Engineer: The site on this DUF4325 domain-containing protein from Chromatiaceae combines an exposed strand edge, aromatic rings and polar side chains. How does a minibinder satisfy the backbone's hydrogen bonds while also covering the rings?

The target is: MNPTPERQLVPLQHAAERHFFGMRHAAVPERERIEGFLSEGFEVVIDFAGAAVTQSFVDELVGRLILEQGPGVLQRLVFKNCTDDTRAILRFVAADRLDQYLKNNTH

The starting binder, 87 residues long, is: MTLREALLEFLGLYGEEGGSMYVAELPDDRVKITYVRHSRRGTREETYTVTKEEFREALREVKEEVRERGVDDPDVDMALEWLEEFL

Backbone model:
Amino acid sequence: MNPTPERQLVPLQHAAERHFFGMRHAAVPERERIEGFLSEGFEVVIDFAGAAVTQSFVDELVGRLILEQGPGVLQRLVFKNCTDDTRAILRFVAADRLDQYLKNNTH
Amino acid sequence: MTLREALLEFLGLYGEEGGSMYVAELPDDRVKITYVRHSRRGTREETYTVTKEEFREALREVKEEVRERGVDDPDVDMALEWLEEFL
Repeated sequence: MNPTPERQLVPLQHAAERHFFGMRHAAVPERERIEGFLSEGFEVVIDFAGAAVTQSFVDELVGRLILEQGPGVLQRLVFKNCTDDTRAILRFVAADRLDQYLKNNTH
Repeated sequence: MTLREALLEFLGLYGEEGGSMYVAELPDDRVKITYVRHSRRGTREETYTVTKEEFREALREVKEEVRERGVDDPDVDMALEWLEEFL
């Protein structure tokens, strides 16, 4: 039985008293941070507390990771504090990019 | 940069950069709006403390520009609806 990999936290809110809205551009630095942690062998916790996000934000943040690294990356991501809307967006984006990945990489 | 310009850049309607938008509610019908610009050269933060009336006027101007330009983008619609929740 393998030990649990170490996890790094990526909080989208950055401060407890303020509310964040995620447009696509805002996802890029967060995705780069996530990519850095993944390249170092960590699992990553993405904390959506205090955040409202668009589908395009989630696609840039997570959808891009699935498409470029493959769907196995999802086993290394933990999504915390999602609203029902955010959870639905995450499921949609993940399904869409998985389908695209398979079309691009399956023979 | 003005609050109006920051809102337009956040929405993707001004300049070539974008950023993150944060809102904190303050006492006495005020809000603190923080726009964090992200670029290859680094991150710049613009902070605006305004009354809700000042914020409402800035949003009115932004919405008129969105309408005048014929912008039809659900992300912009969602962002504007989100901002209005703090009025």

Analyst: Every structure and outcome here is a computed prediction, not a measurement. In the starting model, the binder's first strand pairs with the target backbone at H19 and F21, while its first and third helices lie against target F21 and M23.

Engineer: Binder F10, in the first helix, rests on target F21 and M23. What's F10Y likely to do to binding?

Analyst: Likely diminish it sharply. No reliable complex emerges, perhaps because the added hydroxyl is buried without a partner.

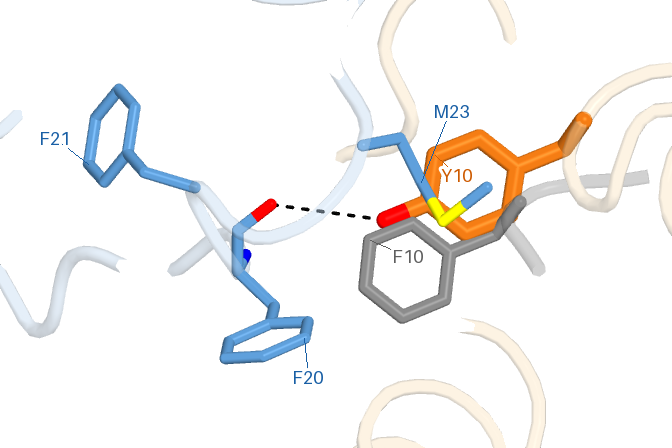
F10Y beside target F20, F21 and M23, with the old side chain gray, the new orange and the target blue. Throughout, dashed lines are the polar contacts of just the one model drawn; the discussion ignores those that don't recur across predictions.

Engineer: Binder F86, in the third helix, touches target H19. Estimate whether F86Y improves, impairs or maintains binding.

Analyst: Likely improves, making this the best design so far. Tyrosine reaches target F21 as well. Binder L11 now meets target M23, and binder D75 hydrogen-bonds to target Q55's backbone, suggesting a closer overall fit.

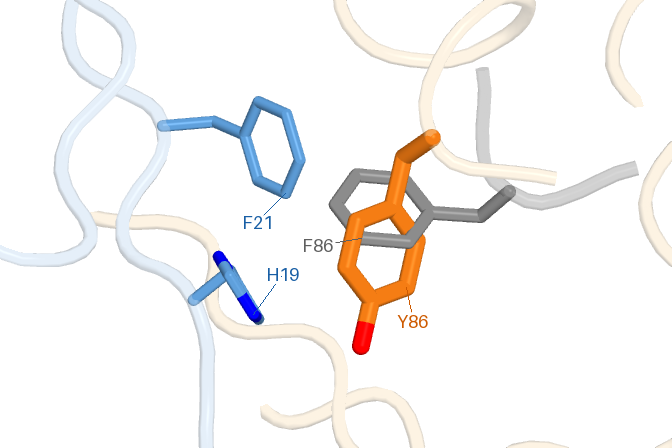
F86Y near target H19 and F21, with the old binder laid onto the new pose.

Engineer: On the first strand, binder S20 touches target F20, and A24 touches target R18. Determine whether the variant with S20P and A24P retains, exceeds or falls short of the binding of the best design so far.

Analyst: It is predicted to fall short. P20 adds target A26 and binder E25 pairs with target E17, but P24 only grazes the target, and the Q55 bond disappears. Prolines may distort the strand, though neither is tested alone.

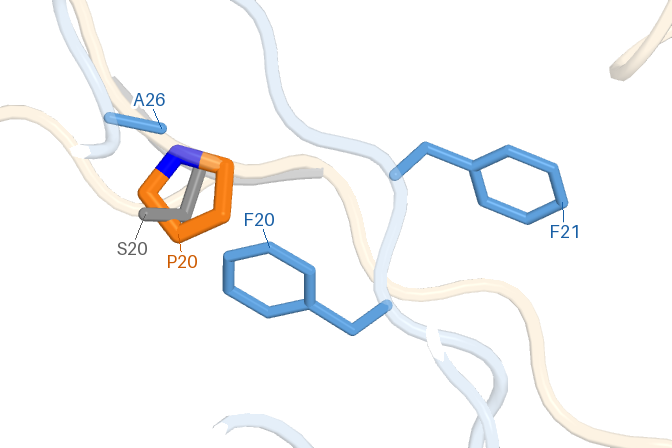
S20P with target F20, F21 and A26.

Engineer: Binder G19, on that strand, brushes target H25 and A26. Predict the direction in which G19V shifts affinity.

Analyst: Downward; affinity likely drops. Valine only skims A26, and binder D75 loses its contact with target M23 and its Q55 bond. The backbone may need glycine's flexibility here.

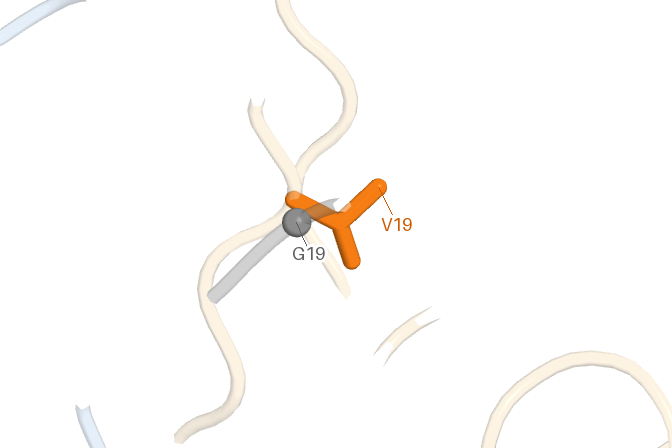
G19V, with no target residue close enough to draw.

Engineer: Binder L11, in the first helix, leans on target M23. What's L11W likely to do to binding?

Analyst: Likely diminish it greatly. Tryptophan still touches M23, so the contacts don't explain the drop.

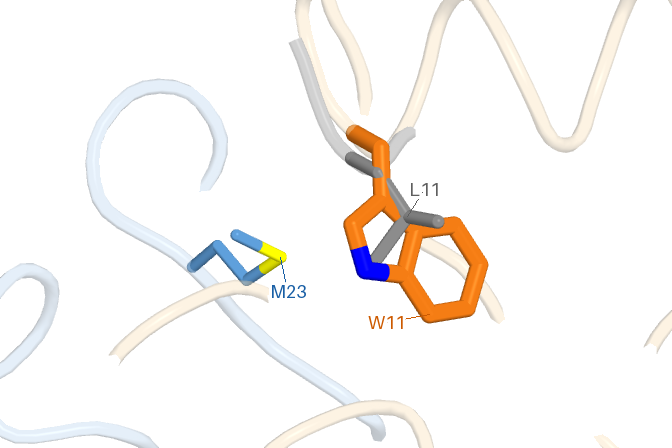
L11W beside target M23.

Engineer: Binder F10 covers target F21, G22 and M23, while V23 pairs with target H19's backbone and touches target F21. Estimate how F10L with V23M affects binding.

Analyst: Likely impairs it. The backbone bond survives, but leucine hardly reaches the target and methionine leaves F21. Thinner packing is a plausible cause, and either substitution could be responsible.

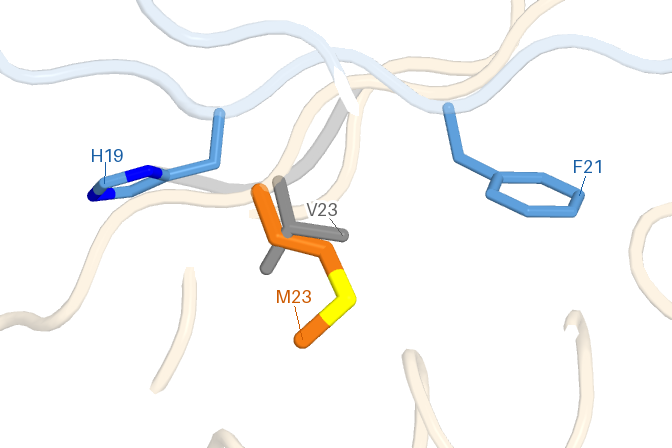
V23M near target H19 and F21.

Engineer: Binder M21 pairs with target F21's backbone, and Y22 lies against target H14, R18 and F20. How does the variant with M21N and Y22Q compare with the best design so far?

Analyst: It is predicted to fall far short, with no dependable binding arrangement. Two polar amides may weaken the strand and remove its hydrophobic cover.

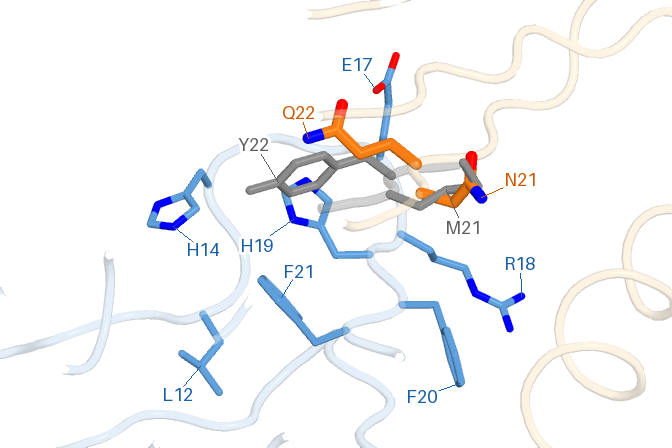
M21N and Y22Q near target H14, R18, F20 and F21.

Engineer: Binder V23 still pairs with target H19 and touches target F21. Which way does V23R shift affinity?

Analyst: Downward; affinity likely drops. Arginine keeps both contacts, although binder D75 loses its Q55 bond. Valine's branched shape may support the strand better.

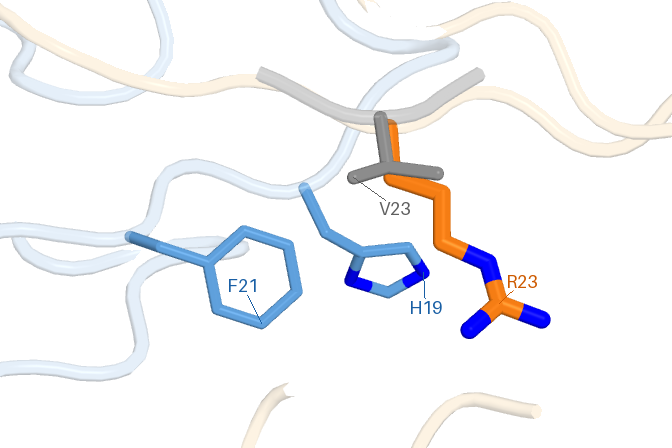
V23R beside target H19 and F21.

Engineer: Binder M21 and V23 supply the backbone bonds to target F21 and H19. What are M21Y and V23G likely to do to binding?

Analyst: Likely diminish it substantially. Both bonds persist and tyrosine touches target F21, but glycine gives up its own contact with that ring, and binder Y22 leaves target H14. Strand pairing alone seems insufficient.

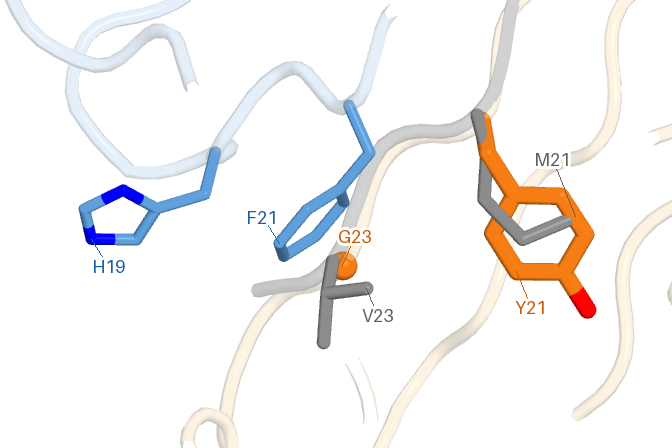
M21Y and V23G with target H19 and F21.

Engineer: Binder Y22 contacts target H14, R18 and F20, and A79, in the third helix, touches target M23. Estimate the effect of Y22W with A79H on binding.

Analyst: Likely impairs it severely; no credible complex forms. Both side chains grow, so either might crowd the interface.

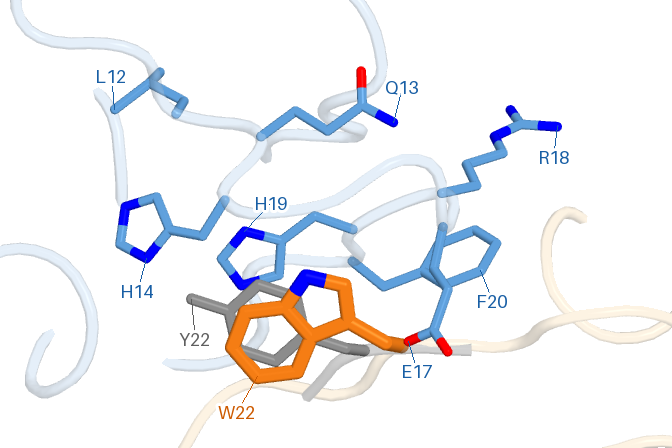
Y22W near target H14, R18 and F20.

Engineer: With Y86 in place, binder F10 sits on target F21, G22 and M23. Does F10Y on this background retain, exceed or fall short of its binding?

Analyst: It is predicted to fall far short, again without a reliable complex. The repeat supports the idea that this spot has no place for a hydroxyl.

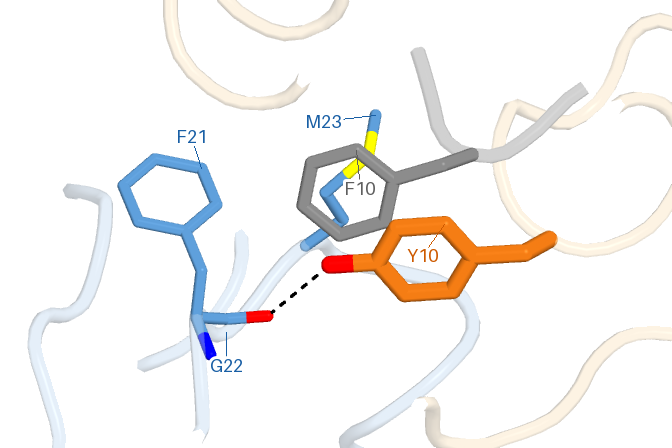
F10Y against target F21, G22 and M23.

Engineer: In the third helix, binder W82 touches target F21 and A52, and Y86 touches target H19 and F21. Predict how W82R with Y86K shifts affinity.

Analyst: Upward; affinity likely rises, and both carry forward. Each keeps those contacts, while arginine adds a hydrogen bond to target V53's backbone and a salt bridge with target D85. Binder M78 also reaches target I89. The polar links may help, but neither substitution is isolated.

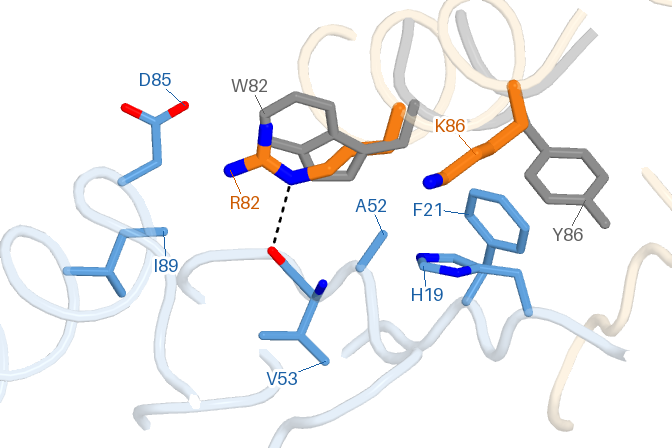
W82R and Y86K among target H19, F21, A52, V53, D85 and I89.

Engineer: Binder G19 skims target H25 and A26, and K86 lies on target H19 and F21. What are G19L and K86L likely to do to binding?

Analyst: Likely diminish it sharply. Both leucines keep similar contacts, but binder F10 loses target G22 and binder S20 loses target F20. That hints at a displaced strand, though K86L may contribute.

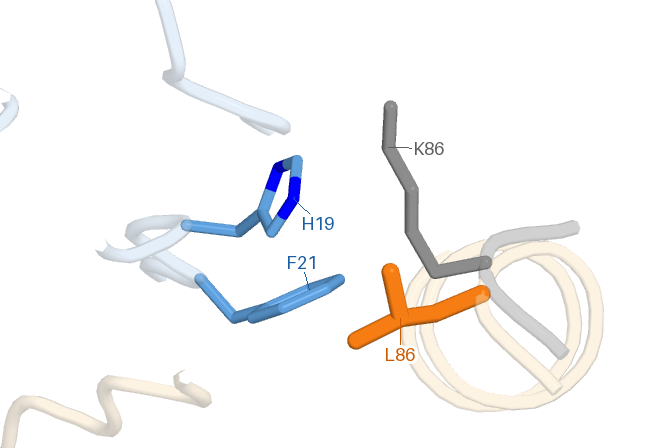
K86L beside target H19 and F21.

Engineer: Estimate the effect of G19V on the R82 and K86 design, where glycine still grazes target H25 and A26.

Analyst: Likely impairs binding. Valine just brushes A26, and binder M78 loses target I89. Again, a side chain here seems to disturb the fit elsewhere.

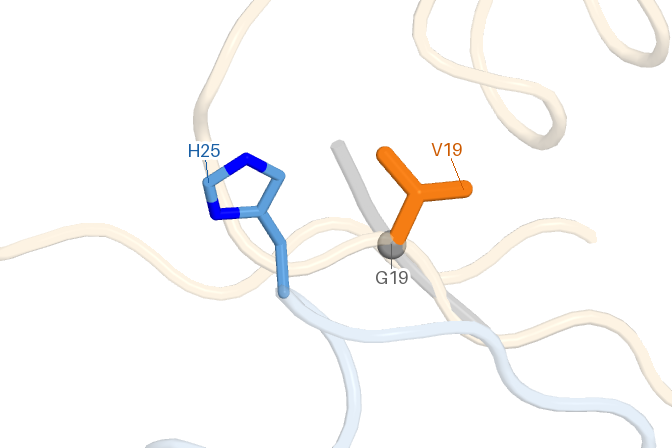
G19V near target H25.

Engineer: Binder H38, on the second strand, touches target P29, while R82 engages target F21, A52, V53 and D85. How does the variant with H38F and R82Y compare with the best design so far?

Analyst: It is predicted to fall far short. F38 adds target H14, F21 and A26, but Y82 trades all of arginine's partners for target F20. The binder may have shifted, and the extra contacts don't compensate.

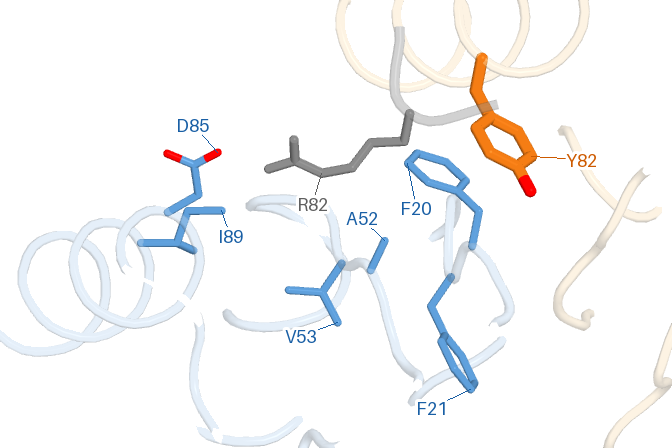
R82Y with target F20, F21, A52, V53, D85 and I89.

Engineer: Binder R82 has those same partners, and K86 touches target H19 and F21. Predict the direction in which R82H with K86F shifts affinity.

Analyst: Upward; affinity likely rises, giving a new best design so far. Histidine gives up the salt bridge but nestles against target F21, A52, V53 and T54, while phenylalanine keeps lysine's contacts. A compact polar ring may suit this partly polar patch.

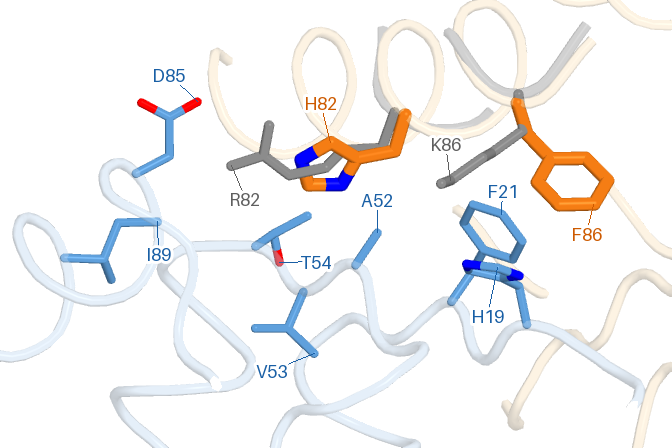
R82H and K86F near target H19, F21, A52, V53 and T54.

Engineer: Binder M21 pairs with target F21, and H82 fills that patch. What are M21R and H82F likely to do to binding?

Analyst: Likely diminish it greatly; no trustworthy complex appears. The new charge or the loss of histidine's polarity could be responsible.

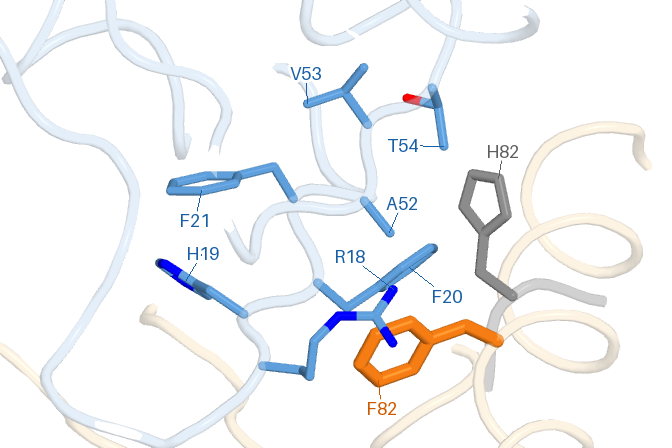
H82F near target F21, A52, V53 and T54.

Engineer: Binder G18, in a loop, grazes target H25. Estimate whether G18K improves, impairs or maintains binding.

Analyst: Likely impairs, although the new residue touches H25 and hydrogen-bonds to it through its backbone. Those contacts don't explain the loss; the loop may prefer glycine.

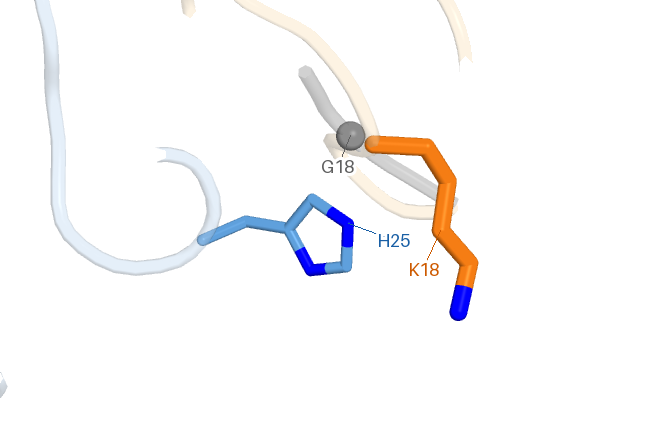
G18K beside target H25.

Engineer: Which design is best overall, and what does this target want?

Analyst: The one carrying H82 and F86: MTLREALLEFLGLYGEEGGSMYVAELPDDRVKITYVRHSRRGTREETYTVTKEEFREALREVKEEVRERGVDDPDVDMALEHLEEFL

Position 86 has returned to phenylalanine, so W82H is the only net substitution. It alone separates the start from a design predicted to bind far better, with a confidently modelled interface.

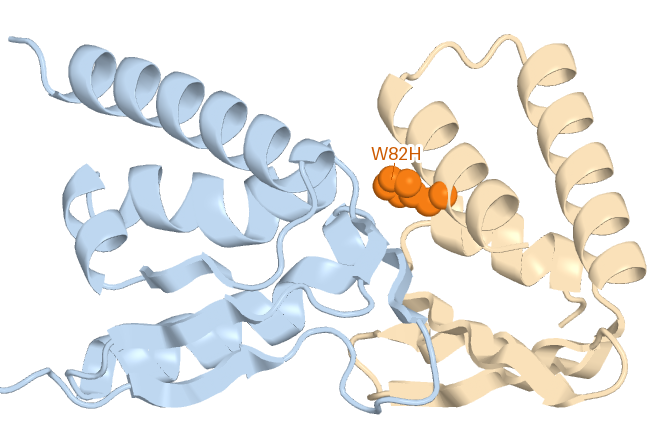
The final complex, with the target pale blue, the binder pale orange and the changed side chain as orange spheres.

Analyst: The predictions favor a binder strand paired through M21 and V23 with target F21 and H19, with Y22 covering target R18 and F20. Target F21 is the hub, surrounded by binder F10, V23, H82, L83 and F86. Binder D75 supplies hydrogen bonds around target T54 to S56.

On the binder, they favor phenylalanine at 10, valine at 23, histidine rather than tryptophan at 82, and glycines at 18 and 19. Position 86 appears more tolerant. They argue against a hydroxyl at 10, tryptophan at 11 and, less certainly, prolines in the pairing strand or replacements for M21 and Y22.